# A nanobody against the N-terminal face of FeoA

An aspartate in a short helix near the N-terminus of FeoA, an Fe2+ transport system protein from Actinomycetes, marked the site studied here. A 113-residue nanobody was varied against it, with each round built on the working design, the best one so far. All structures and binding changes came from computer prediction, with nothing measured at the bench.

Target sequence: MTRNLSDCDPGDACTLRRVLGPRPQARRLLELGLVPGTALRVVARGATGGLLVAAGTARVAVDATVARLLVVDAPAAA

Starting nanobody: QVQLQESGGGLVQAGGSLRLSCAASGNILSIYSNGWYRQAPGKEREFVAAILALDYTEYADSVKGRFTISRDNAKNTVYLQMNSLKPEDTAVYYCASKGRRYWGQGTQVTVSS

The predicted pose of the binder on its target:
């Protein structure tokens, strides 16, 4: 099921499918290792709506605006 | 408490059109993904359409080219324009938000041959 990363709660697992929005934001995410196909797990949600996500052994902070621009797939069971 | 309310369902002849609306009680439709699902009697609820940030959309293969999802953030409403309706489109249609976390009560669409 396709949704925004912002839809996810702590503990959710998903796969990054697409980065929407301006190319500078997309390039920044690629530099952090967030590419289509990356397995993600939401670790925490911050007070302003940002997310801390685990991508393998790395943890990446994603602000609320960027979280709405990341298209993810959830497992069918989710 | 978030509430979603569908409207616009009804009886229509095959080949006809209907427009479904989904109004939200909170300002959530600009934040979360929104979608339409449907359930025919004796079948599982199935995905129809989704609208994400920047109006990125996805459709089930069975409705591509006939259905259009849209959103009006100022009215806090999601729409499903259904054209070229077939009897196989007969179902209860559900609006959903935040993926599948929030649901409306459903609206019946019946397409007669």
């Amino acid at each position: 099921m396709t949704r925004n990363l912002s839809d996810c709660d702590p503990g959710d697992a998903c796969t990054l499918r697409r980065v929407l929005g301006p190319r500078p934001q997309a390039r920044r995410l690629l530099e952090l290792g967030l590419v289509p196909g990356t397995a993600l797990r939401v670790v925490a949600r911050g007070a302003t709506g940002g997310l801390l996500v685990a991508a393998g052994t790395a943890r990446v902070a994603v602000d609320a605006t960027v979280a709405r621009l990341l298209v993810v797939d959830a497992p069918a069971a989710a | 408490q978030v509430q979603l309310q569908e409207s616009g369902g009804g009886l229509v002849q095959a080949g006809g059109s209907l427009r479904l609306s989904c109004a939200a009680s909170g300002n959530i439709l600009s934040i979360y993904s929104n979608g339409w699902y449907r359930q025919a009697p004796g079948k599982e609820r199935e995905f129809v359409a989704a609208i994400l940030a920047l109006d990125y959309t996805e459709y089930a293969d069975s409705v591509k080219g006939r259905f259009t999802i849209s959103r009006d953030n100022a009215k806090n409403t999601v729409y499903l324009q259904m054209n070229s309706l077939k009897p196989e489109d007969t179902a209860v249609y559900y609006c959903a938000s935040k993926g599948r976390r929030y649901w409306g009560q459903g609206t019946q669409v019946t397409v007669s041959s």

Positions are numbered sequentially along each chain, without an antibody numbering scheme.

## CDR1 and the short helix

Round 1 replaced Y with A at position 32 in CDR1, where the tyrosine had rested against the target's helical S6. Binding was predicted to deteriorate, and the starting design was retained. The variant had no reliable pose, but a methyl group probably covered too little of the helix to stand in for the ring.

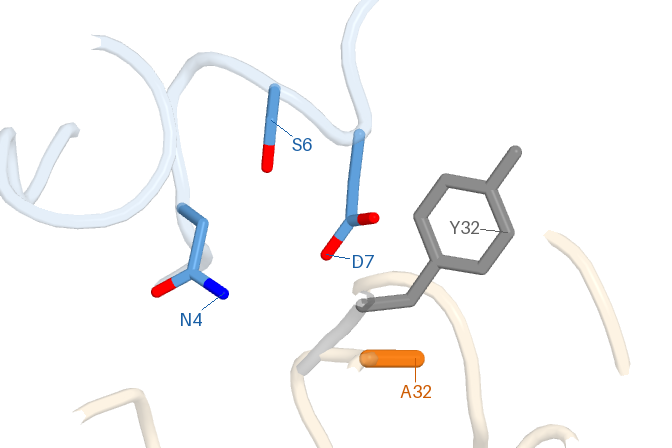
Y to A at position 32 beside target N4, S6 and D7, with the old side chain gray, the new one orange and target residues blue. Throughout, dashed lines are the polar contacts of just the one model drawn; the discussion ignores those that don't recur across predictions.

Round 2 changed S to I at position 33. This CDR1 serine had lain against target R3 and hydrogen-bonded through both side chain and backbone to the helix aspartate, D7. Predicted affinity decreased relative to the working design, so serine stayed. No dependable complex emerged. Isoleucine lacks a hydroxyl and adds branched bulk, either of which could have been unwelcome beside a carboxylate.

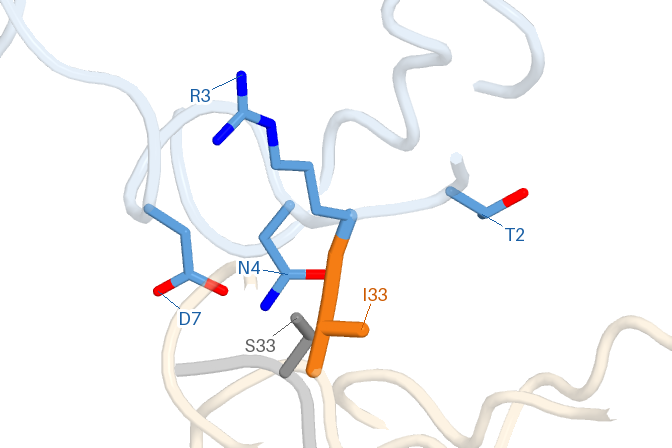
S to I at position 33, with target T2, R3, N4 and D7.

## CDR2 and the neighbouring strands

Round 3 made the replacement Y to M at position 56 in CDR2, whose ring had contacted target R18, L20 and V71. With methionine present, the binder's hold was expected to tighten, and this became the working design. M56 kept R18 and V71 but left L20, while binder A53 gained a backbone hydrogen bond to target N4. Binder L52 lost target N4 and V71, and binder E58 lost its salt bridge to target R17. A slimmer, flexible side chain may have let the loop settle differently.

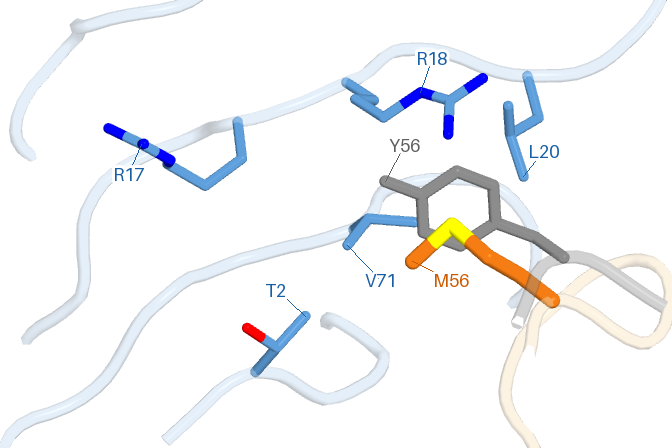
Y to M at position 56, with target T2, R17, R18, L20 and V71.

Round 4 changed L to D at position 54, a CDR2 leucine that had leaned on target L20 and L69. According to the prediction, the variant bound far worse than the working design, and it was dropped. It could not be placed with confidence. Putting a charge against these leucines would probably have cost hydration without supplying a partner.

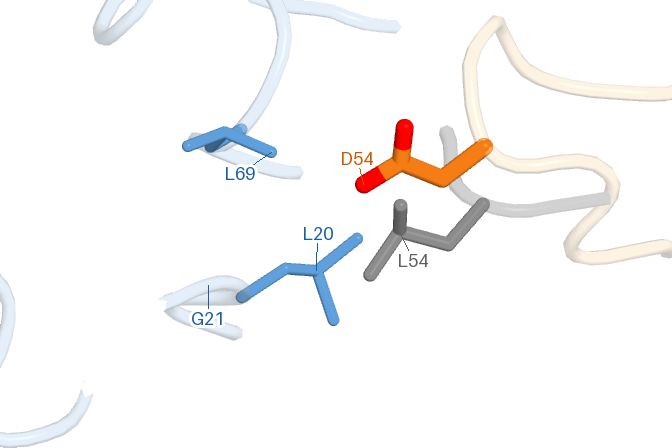
L to D at position 54, with target L20, G21 and L69.

Round 5 took the same leucine away from target L20 and L69 by changing L to G at position 54. Computed affinity turned out higher, and glycine was carried forward. G54 only grazed L20, and binder M56 lost target R18. However, binder L52 regained target N4 and V71, and the backbone of binder S33 bonded to N4. Glycine may have eased the loop's turn, removing bulk without adding aspartate's charge.

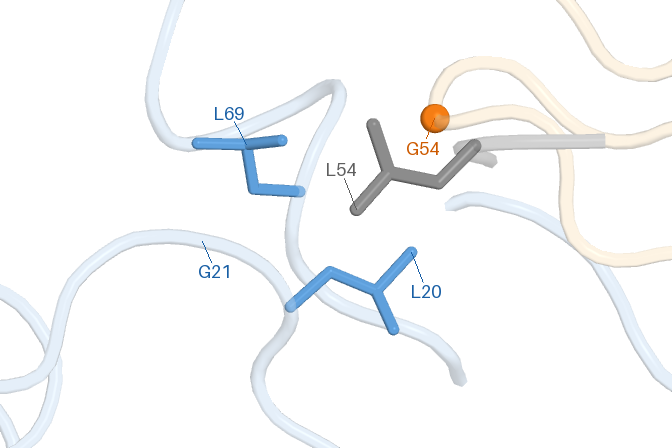
L to G at position 54, with target L20, G21 and L69.

Round 6 changed A to G at position 53 in CDR2. The alanine had touched target R68 and bonded through its backbone to target N4. By the prediction, this probably left the binder attached less tightly, so alanine stayed. G53 kept the backbone bond but lost R68, and binder S33 and L52 both lost N4. The methyl group may have supplied useful packing and restrained a loop that already held a glycine.

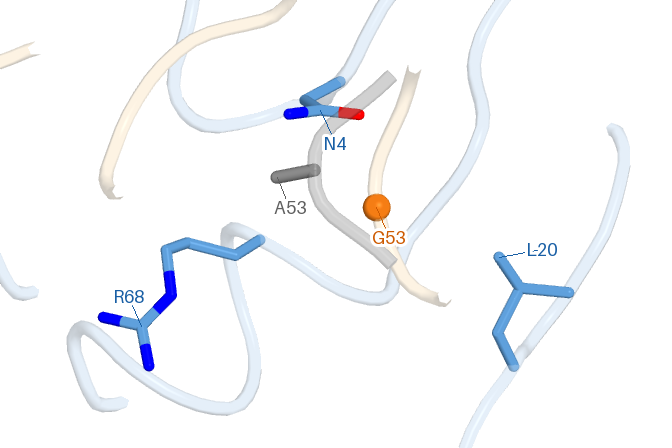
A to G at position 53, with target N4, L20 and R68.

## The loops around the N-terminal strand

Round 7 changed S to T at position 33, where serine then had backbone bonds to target N4 and D7 and a side-chain bond to D7. For this variant, modelled binding deteriorated, and it was set aside. No trustworthy pose was found. Threonine keeps the hydroxyl but branches like isoleucine, which suggested that space was limiting here.

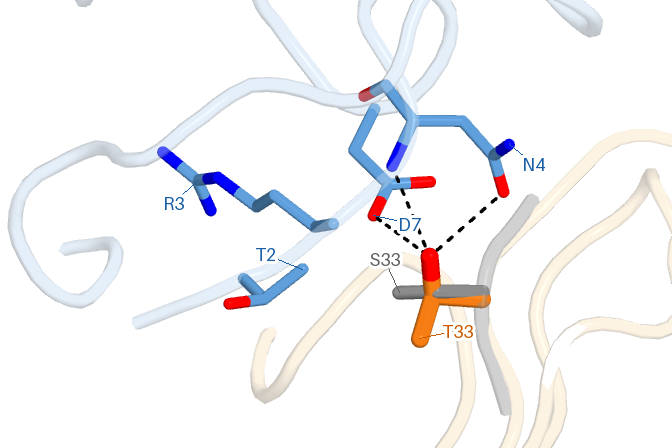
S to T at position 33, with target T2, R3, N4 and D7.

Round 8 changed L to A at position 52 in CDR2, where leucine had met target R3, N4 and V71. Predicted affinity increased, making this the working design. A52 lay against target T2, R3 and V71. Binder S33 now touched R3 and bonded to the N4 backbone, giving up its own backbone bond to N4. Binder I31 moved its backbone bond from target S6 to N4, and binder Y32 lost S6. The smaller side chain probably let the target's N-terminal strand nestle against both loops.

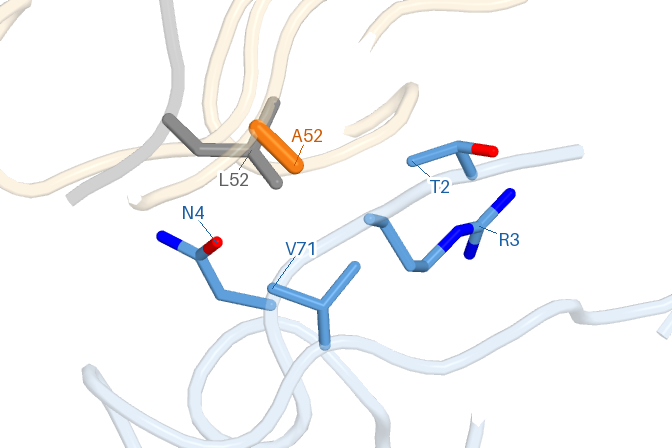
L to A at position 52, with target T2, R3, N4 and V71.

Round 9 combined A to S at position 50 with M to L at position 56, both in CDR2. The alanine had just brushed target T2, and the methionine had contacted target R17, R18 and V71. With both present, the hold was expected to tighten greatly, and both were carried forward.

S50 lightly touched target M1 and T2, while L56 kept R18 and V71. Binder I31 and Y32 recovered target S6, and binder K98 regained a salt bridge to target D9. Binder S33 lost its bond to the target's N4 backbone, Y37 lost target M1, and A52 lost target V71. The binder may have seated better against the helix, but neither replacement could be credited alone.

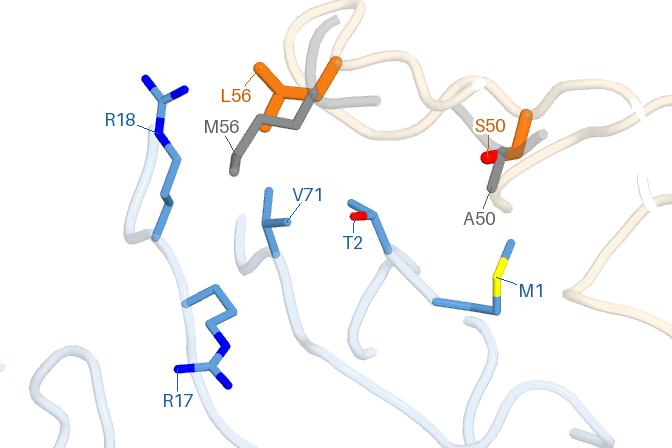
A to S at position 50 and M to L at position 56, with target M1, T2, R17, R18 and V71.

## CDR3 and the acidic patch

Round 10 changed K to R at position 98 in CDR3. The lysine had rested on target D7 and paired with D9, close to the like charge of target R45. The prediction had the variant binding about as well as the working design, so lysine stayed. R98 preserved these interactions and added a bond to the D7 backbone, while binder R101 gained packing on D9. The positive charge apparently mattered more than the group carrying it.

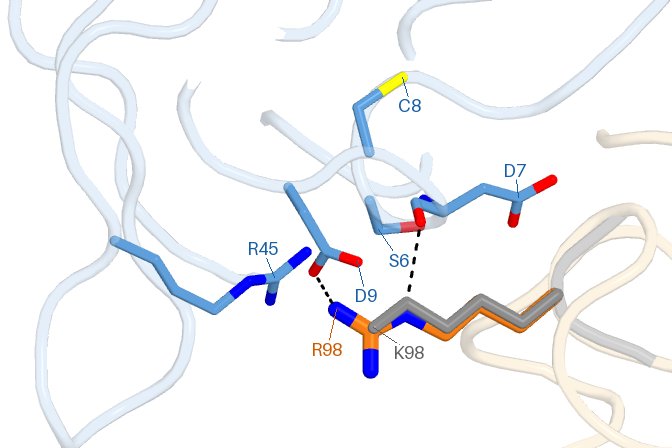
K to R at position 98, with target S6, D7, C8, D9 and R45.

Round 11 paired L to M at position 56, against target R18 and V71, with R to K at position 101, a CDR3 residue salt-bridged to target D9. Computed affinity turned out essentially unchanged, and neither was adopted. Both new residues kept those contacts, as might be expected of conservative replacements. This hinted that S50 had mattered in round 9, although offsetting effects could not be excluded.

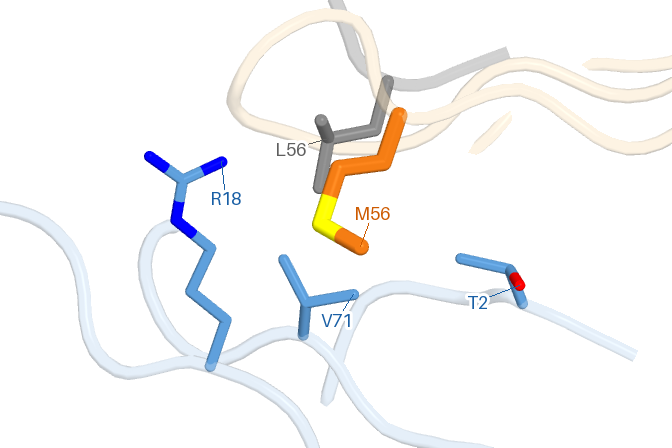
L to M at position 56, with target T2, R18 and V71.

## Around the helix aspartate

Round 12 combined S to Y at position 33 with G to R at position 99 in CDR3. Both old residues had hydrogen-bonded to target D7, and the serine had also touched target R3. The pair probably left the binder holding far less tightly, according to the prediction, and was discarded. No credible pose remained. Large side chains may have crowded D7, though their separate effects were unknown.

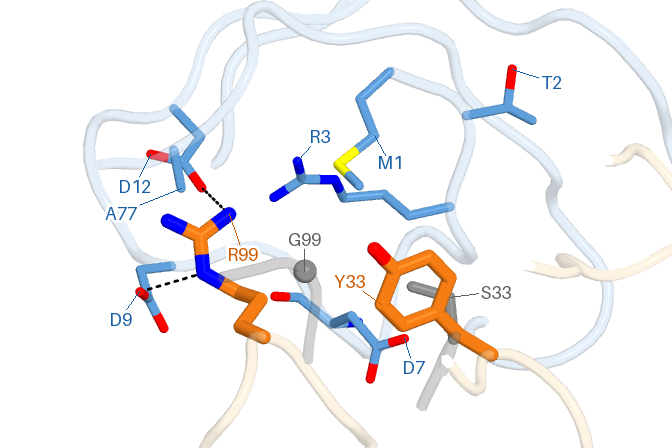
S to Y at position 33 and G to R at position 99, with target M1, T2, R3, D7, D9, D12 and A77.

Round 13 changed S to R at position 33, beside target R3 and D7, and K to H at position 98, beside target D7 and D9. Predicted binding deteriorated sharply, and the working design stood. The complex could not be modelled reliably. Arginine may have been too large and too near the target's positive R3, while mostly neutral histidine would have been a poor partner for D9.

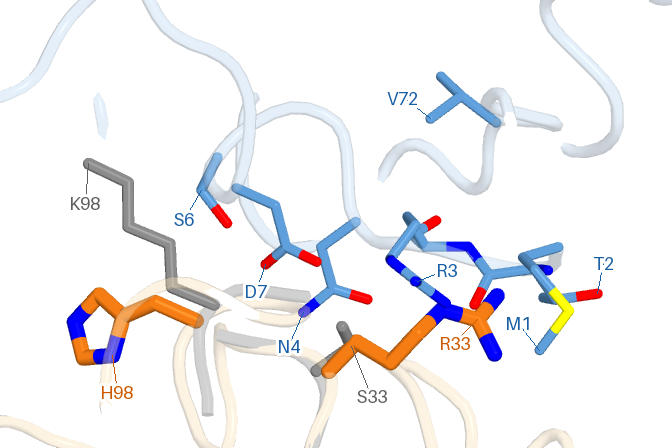
S to R at position 33 and K to H at position 98, laid onto the earlier design's pose, with target M1, T2, R3, N4, S6, D7 and V72.

Round 14 joined S to Y at position 33, again at target R3 and D7, with R to I at position 100. That CDR3 arginine had lain along target A77 and A78. Modelled affinity decreased steeply, so neither was kept. The pose was again uncertain. Crowding at position 33 fitted the earlier rounds, but the isoleucine might also have contributed.

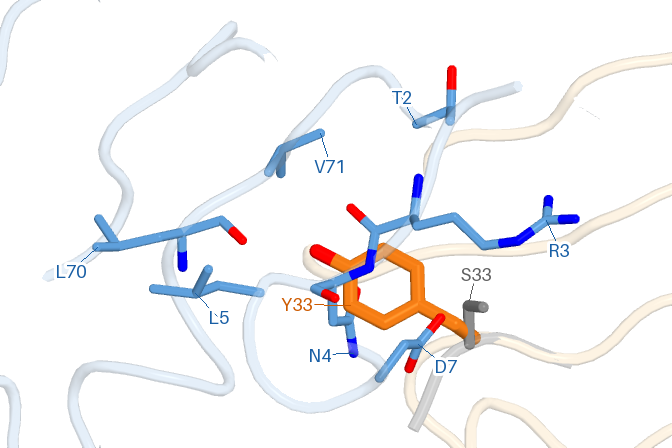
S to Y at position 33, laid onto the earlier design's pose, with target T2, R3, N4, L5, D7, L70 and V71.

Round 15 combined G to I at position 54, which had skimmed target L20, with G to Y at position 99, whose backbone had bonded to target D7. With both in place, the hold was expected to loosen greatly, and the glycines stayed.

I54 contacted target L20, R68 and L69, while Y99 spread over target M1, T2, R3 and D7 without the backbone bond. Binder Y37 and S50 gained packing on M1, and A53 on R68. However, binder I31, S33 and A52 lost target N4, R3 and T2, respectively. The added bulk seemed to displace the N-terminal strand, at a cost the new packing did not repay.

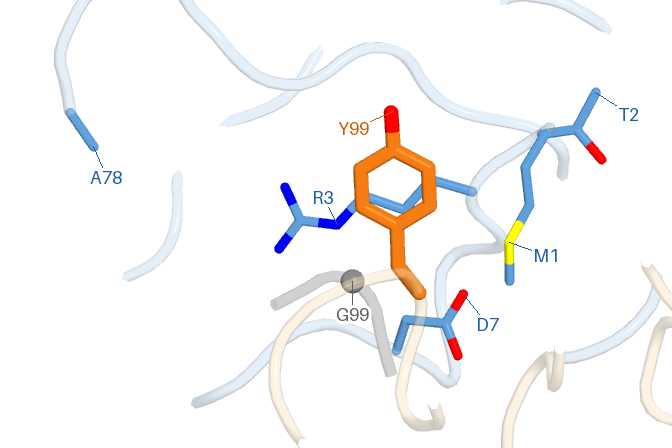
G to Y at position 99, with target M1, T2, R3, D7 and A78.

## CDR3 and the C-terminal tail

Round 16 changed R to D at position 100, where arginine had run along target A77 and A78. According to the prediction, the variant bound worse than the working design, and arginine stayed. D100 made only glancing contact with target R3 and A77. Its short side chain probably could not cover the tail, and its charge may have suited the nearby acidic patch poorly.

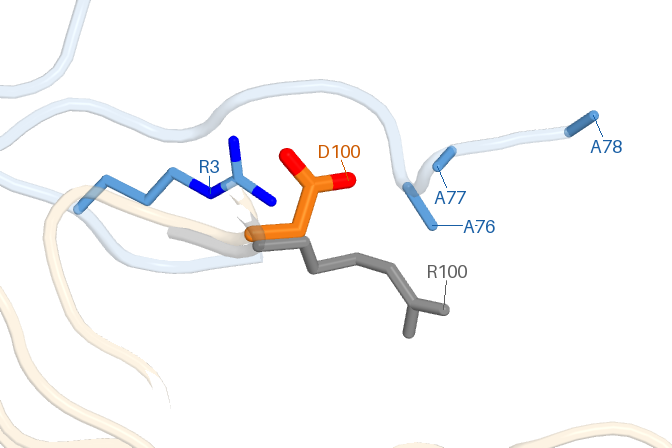
R to D at position 100, with target R3, A76, A77 and A78.

## The whole interface

The best design came from round 9, with a confidently modelled interface and far better predicted binding than the start. It carried A to S at position 50, L to A at position 52, L to G at position 54 and Y to L at position 56.

Final nanobody: QVQLQESGGGLVQAGGSLRLSCAASGNILSIYSNGWYRQAPGKEREFVASIAAGDLTEYADSVKGRFTISRDNAKNTVYLQMNSLKPEDTAVYYCASKGRRYWGQGTQVTVSS

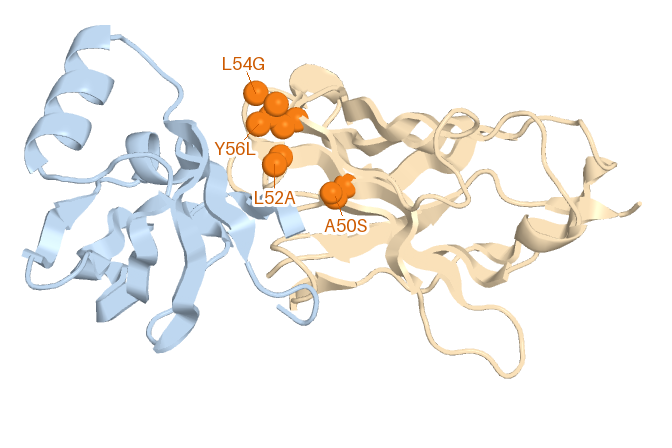
The final complex, with the target pale blue, the binder pale orange and side chains that differ from the start as orange spheres.

The predictions favored a binder that fitted closely around the target's N-terminal strand and short helix. Target D7 was held by binder S33 and the G99 backbone, with Y32 covering target S6 and D7. The backbones of binder I31 and A53 bonded to target N4, while binder F47 and E58 met target M1 and E58 bonded to T2.

In CDR2, the preference was for small residues: alanine at 52 and 53, glycine at 54 and possibly serine at 50. Position 56 suited leucine or methionine against target R18 and V71. In CDR3, lysine or arginine at 98 and 101 paired with target D9, and a long arginine at 100 covered the tail.

The predictions argued against anything larger than serine at 33, trimming 32 to alanine or 53 to glycine, and aspartate at 54 or 100. Bulk at 99 also looked risky, although it was only tried alongside other replacements.